User: How can a small helical protein cover a patch of nonpolar side chains while also satisfying the exposed backbone and polar groups around it? The site is on a bacterial DUF5659 domain-containing protein, and the design is a 67-residue minibinder.

Target: MHPKTYETSDLDLSAVLMTAGVSLLDAYRNGDNRTTFSFDDAQECCEVIRRGYVAGTLSQPSCALLRNLRSLKWRLHQL

Starting binder: SKELRDMEEALADVVKRKLMRQGMSEKKATRIAKKVAAEVVSKAVASGSLAGFIELMNKVIEKYVSQ

In silico complex, binder last:
């Protein structure tokens, strides 16, 4: 089954999505040095999670968020 | 807050569509989706976290569908 995808170049949002349980499918660099993160959106929740993040009132477990951010930065270094 | 209500409404729409794709009537799917969205957002606020949001959503859906 082919899942819906959600793409963003926002590193912080990408870490939030991972912490919320969304799977990262791919990360790639386009011709202008921007990196796009592609997430599995089969549950159709990425926009819901983004709205929760933008609300600014929900905290993140700092250890999990920082671990995911570190993982994303490592992937950026490998591209 | 307005932003949390927006989140809840968006979640209710997602859950309603999921339930209708599984064969539930629109009336029942709407009623259940509202309950699910309210509980999921309430629990996320109580924990203060978006961690594990997908797992939480799925557990709450199963709770209300199994009734």
């Amino acid at each position: 089954m082919h899942p819906k995808t959600y793409e963003t170049s926002d590193l912080d949002l990408s870490a939030v999505l991972m912490t919320a349980g969304v799977s990262l499918l791919d990360a790639y660099r386009n011709g202008d040095n921007r990196t796009t993160f592609s997430f599995d959106d089969a549950q159709e929740c990425c926009e819901v999670i983004r709205r929760g993040y933008v609300a600014g009132t929900l905290s993140q477990p700092s250890c999990a968020l920082l671990r995911n951010l570190r993982s994303l930065k490592w992937r950026l270094h490998q591209l | 807050s307005k932003e949390l209500r927006d989140m809840e409404e968006a979640l209710a729409d997602v859950v309603k569509r999921k339930l209708m794709r599984q064969g539930m009537s629109e009336k029942k799917a709407t009623r259940i989706a509202k309950k699910v969205a309210a509980e999921v957002v309430s629990k996320a606020v109580a924990s203060g976290s978006l961690a594990g949001f997908i797992e939480l959503m799925n557990k709450v859906i199963e709770k209300y569908v199994s009734q």

Reply: The binder meets the site mainly with helix 1, helix 3 and the loop before helix 3. All structures and binding effects here come from computation, not measurement. Each variant is compared with the working design, the best binder up to that point.

User: Binder Q22, in helix 1, has no stable target contact. What does Q22E do?

Reply: Affinity is expected to stay about the same. E22 also makes no lasting contact, so the charge probably sits too far away to matter.

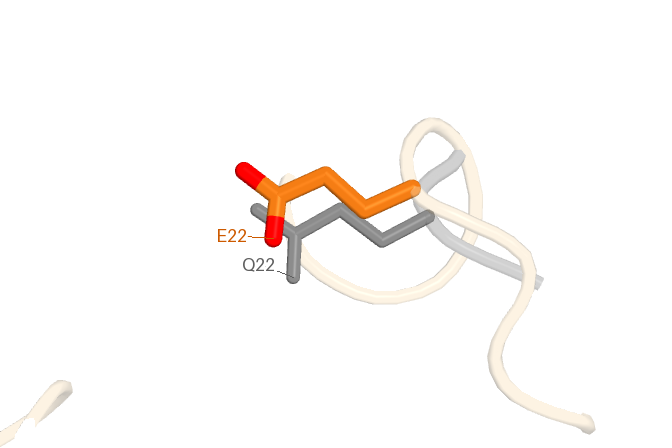
Q22E, with the old side chain gray and the new one orange; target residues, blue in close-ups, are too distant to appear. Only one of the repeated predictions is pictured each time, with dashes for its possible hydrogen bonds; a bond that most other predictions lack is treated as absent in the text.

User: In helix 1, E3 touches target A55, and M7 rests on target V48, G52 and L58. What about E3M with M7N?

Reply: The pair is expected to reduce affinity sharply, and no reliable pose emerges. Polar asparagine may suit that nonpolar patch poorly, though neither substitution is isolated.

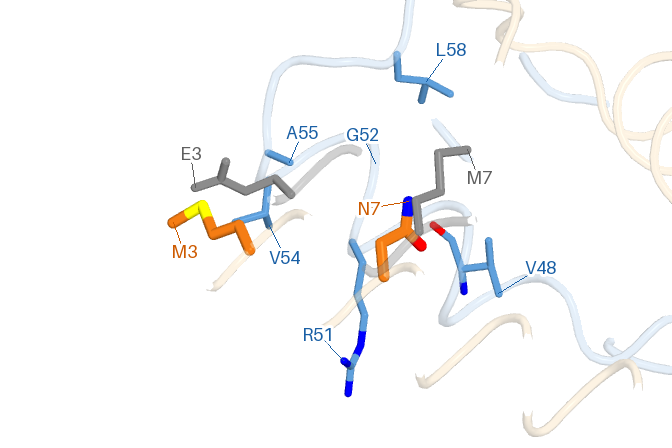
M7N and E3M beside target V48, R51, G52, A55 and L58.

User: And E3D alone, next to target A55?

Reply: Little change in affinity is predicted. D3 still touches target A55, so the shorter acid appears to serve equally well.

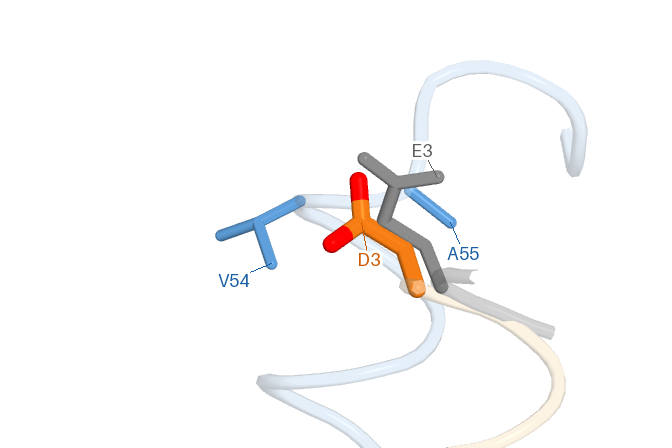
E3D with target V54 and A55.

User: L11 in helix 1 lies against target V48. How does L11M fare?

Reply: Expected affinity holds steady. M11 keeps that contact, probably as a comparable hydrophobic filler, although binder L4 leaves target L58 and binder I54 loses its backbone hydrogen bond to target A20.

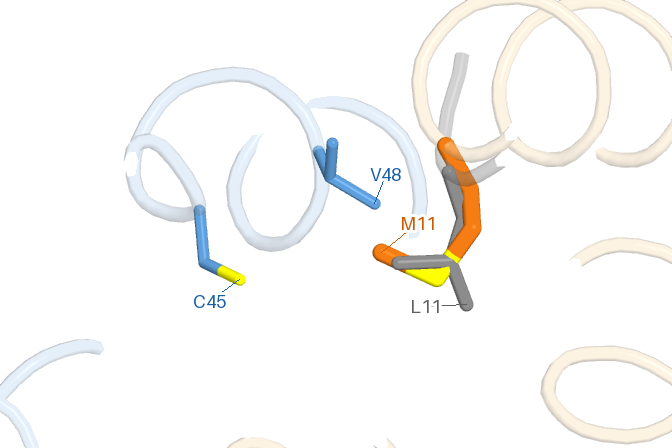
L11M with target C45 and V48.

User: In helix 3, M57 contacts target Q43 and C45. What about M57L?

Reply: This variant is expected to bind about as well. L57 only grazes those residues, and target Q43 hydrogen-bonds to binder N58 instead of K18, so gains and losses may cancel.

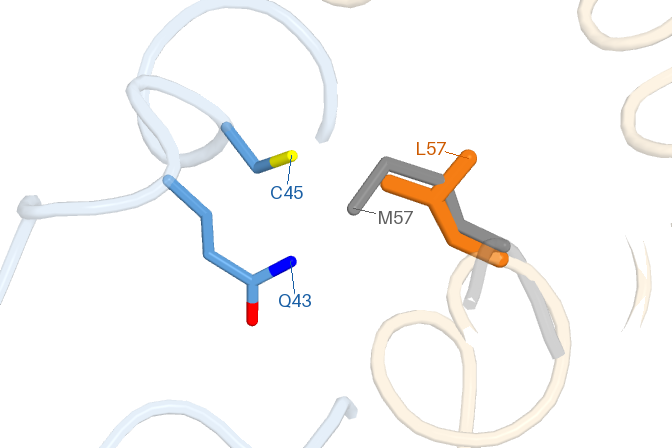
M57L with target Q43 and C45.

User: What if E3G, by target A55, accompanies A51E, where the binder's loop touches target P61?

Reply: Predicted affinity is essentially unchanged. G3 just brushes target R51 and A55, while E51 contacts target T19 and P61, and binder A10 meets target R51. The additions might offset a loss at position 3.

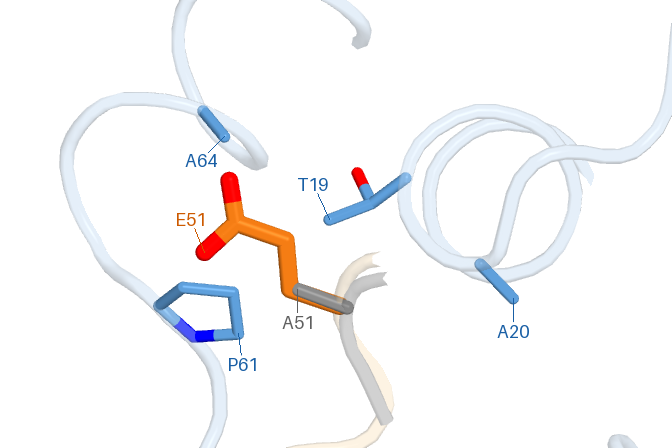
A51E among target T19, A20, P61 and A64.

User: Loop residue L50 touches target G52, Y53 and L58. F53, in helix 3, contacts target V48 and I49 and bonds to the backbone of target A20. What about L50Y with F53W?

Reply: Together they are expected to reduce affinity. Y50 keeps target L58 and gains a backbone bond to S59, but leaves G52 and Y53. W53 adds target C45, yet both it and binder I54 lose their bonds to target A20. The larger rings may displace the backbone.

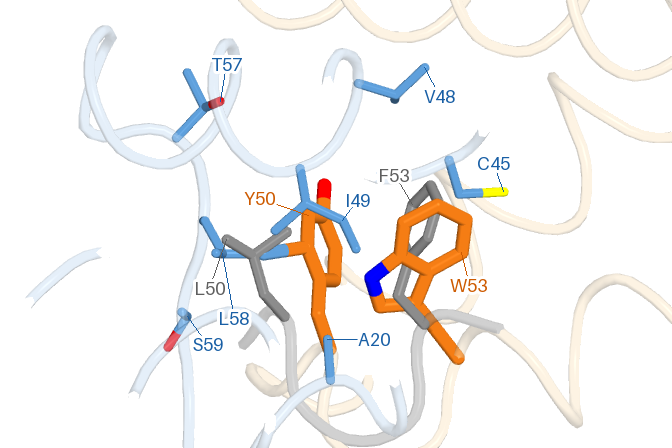
L50Y and F53W with target A20, C45, V48, I49, L58 and S59.

User: M7 covers target V48, G52 and L58. I54, in helix 3, touches target V22, Q43 and C45 and bonds to A20. How about M7F with I54V?

Reply: This pair is expected to enhance affinity greatly, and it replaces the start as the working design. F7 adds target R51 to the old contacts. V54 keeps the backbone bond but sheds isoleucine's packing. A smaller side chain may seat helix 3 more comfortably, but this variant alone cannot apportion credit.

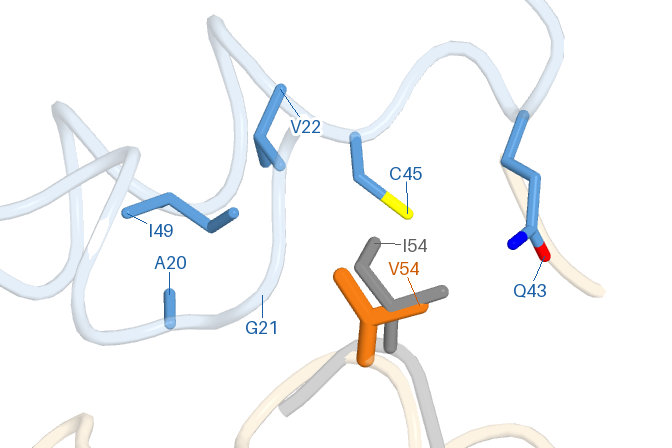
I54V with target A20, G21, V22, Q43, C45 and I49.

User: L4 in helix 1 now only skims target A55 and T57, and S47 in helix 2 has no stable contact. What do L4R and S47Y do?

Reply: Lower affinity is expected. R4 skims the same residues, and Y47 grazes target T57 and L58. The binder shifts and its L50 leaves target G52 and Y53, which may account for the decline.

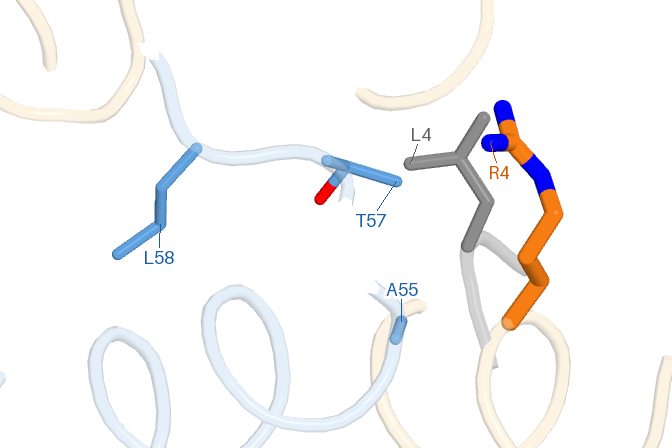
L4R near target A55, T57 and L58.

User: F7 sits on target V48, R51, G52 and L58. What happens on reverting it with F7M?

Reply: The reversion is expected to enhance affinity, and it becomes the working design. M7 keeps those contacts, while binder L4 gains target A55 and binder L50 gains target V16. Flexible methionine may fit better than a rigid ring. Only I54V now differs from the start, so the earlier gain traces to valine.

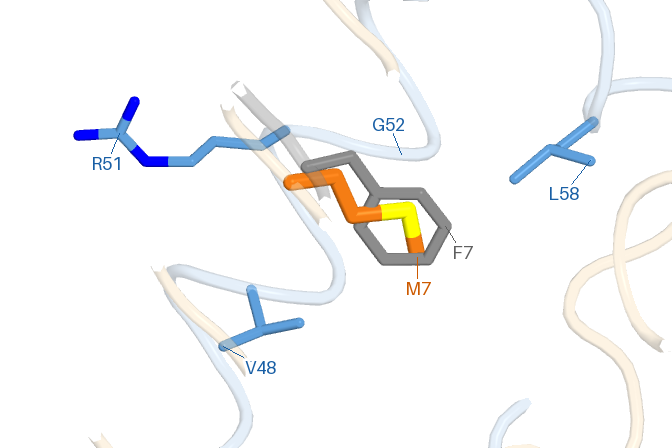
F7M against target V48, R51, G52 and L58.

User: E3 still touches target A55. What about E3A?

Reply: A large drop in affinity is predicted. A3 keeps that contact, but binder M7 loses target R51, and binder G48 loses its backbone bond to target Q60. Charge could matter, yet glycine is tolerated alongside A51E in the starting binder, so the cause is unclear.

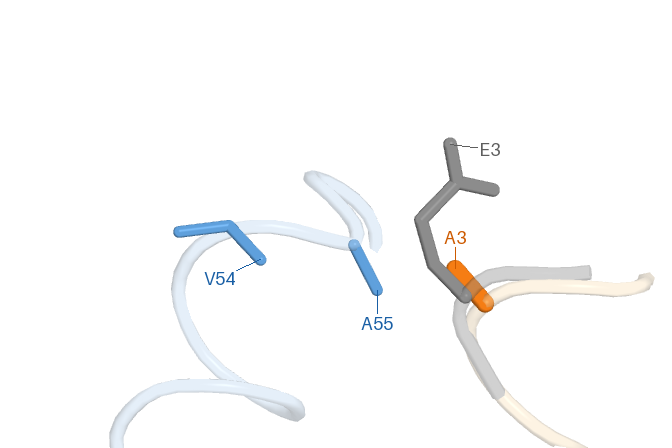
E3A with target V54 and A55.

User: In the loop, G48 makes that backbone bond to target Q60. What does G48L do?

Reply: It is expected to reduce affinity steeply. The bond disappears, L48 only brushes target L58 and S59, and the binder moves, taking its M7 off target L58. The loop may need glycine's backbone freedom.

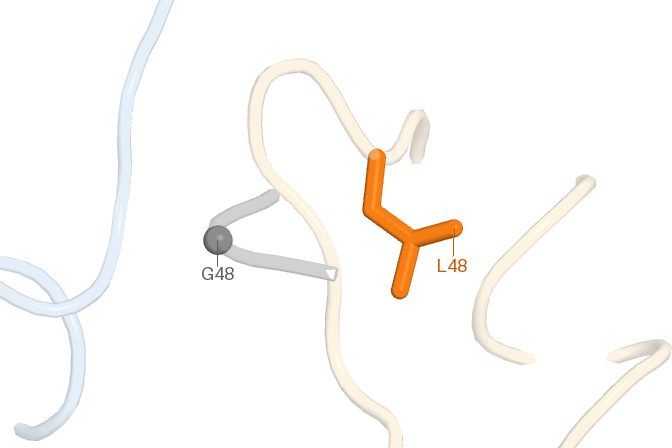
G48L, with the old binder overlaid on the new pose and no target residue near enough to draw.

User: How does L11Y fare, where leucine meets target V48?

Reply: Expected affinity falls greatly, and the binder has no dependable placement. Tyrosine may be too bulky or polar for a space that accepts leucine and methionine.

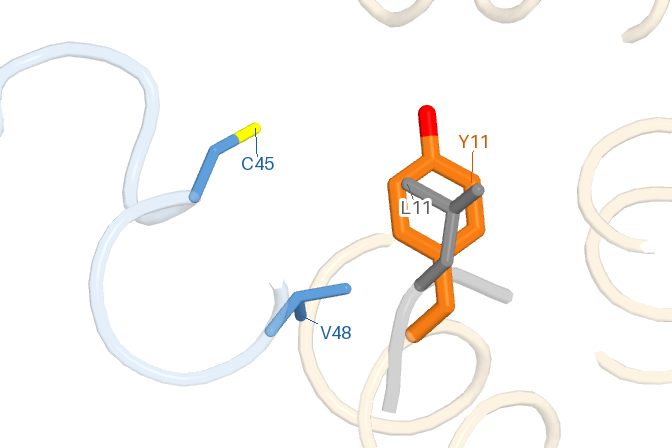
L11Y with target C45 and V48.

User: V14 in helix 1 leans on target E44. What about V14N?

Reply: This substitution is expected to reduce affinity substantially. N14 keeps the contact and hydrogen-bonds to the backbone of target E44, but binder L4 and M7 lose target A55 and R51, respectively. The new bond may not repay the cost of stripping water from an amide.

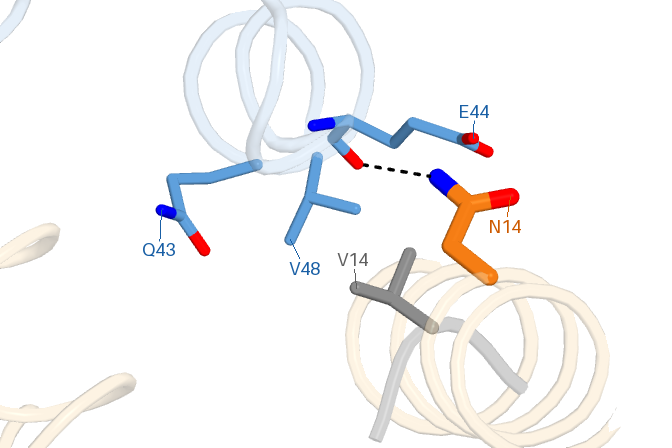
V14N with target Q43, E44 and V48.

User: And L11A, at the contact with target V48?

Reply: Much weaker binding is predicted. A11 still touches target V48, but binder A44, G48 and L50 lose their links to target L58, Q60 and V16, respectively. Alanine probably fills too little space to support the surrounding structure.

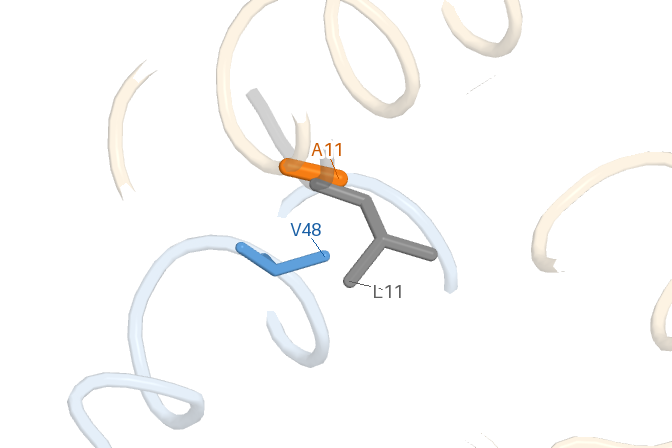
L11A beside target V48.

User: R17 in helix 1 forms a salt bridge with target E44, and binder F53 nestles against target A20, V48 and I49. What about R17A with F53L?

Reply: The combination is expected to reduce affinity markedly. A17 loses the salt bridge, and L53 keeps its backbone bond to target A20 without the ring's packing. Either loss, or both, could be responsible.

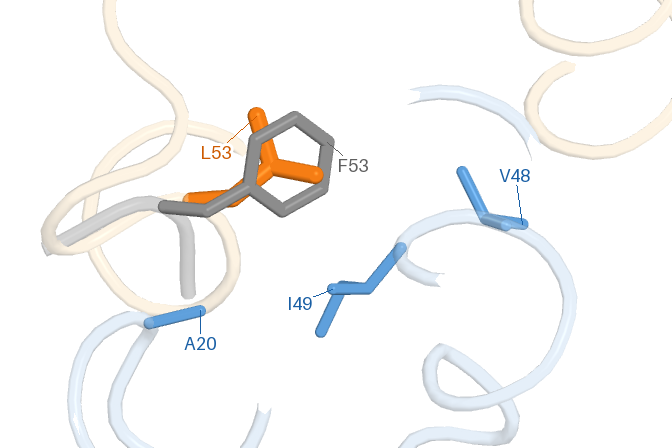
F53L with target A20, V48 and I49.

User: Which design comes out best overall?

Reply: The starting binder with I54V alone, which is expected to bind far more tightly than the start: SKELRDMEEALADVVKRKLMRQGMSEKKATRIAKKVAAEVVSKAVASGSLAGFVELMNKVIEKYVSQ

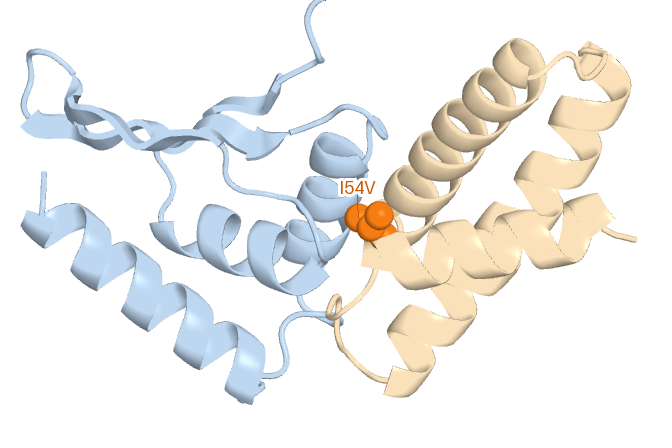
The final complex, with the target pale blue, the binder pale orange and the changed side chain, V54, as orange spheres.

User: What does this target want from a binder?

Reply: The predictions favor closely fitted hydrophobic side chains over target V48, I49, G52 and L58: methionine at binder position 7, leucine or methionine at 11, and probably L50 and F53, though those are changed only in pairs. At binder position 54, beside target A20 and C45, they prefer valine to isoleucine.

Around that core, the favored model keeps binder V14 against target E44, salt bridges from binder R17 and R21 to that glutamate, and backbone bonds to target T19, A20 and Q60. Glycine at binder position 48 and an acid at 3 look safest. The predictions argue against tyrosine or alanine at 11, asparagine at 14, alanine at 3, leucine at 48, and enlarging 50 and 53 together.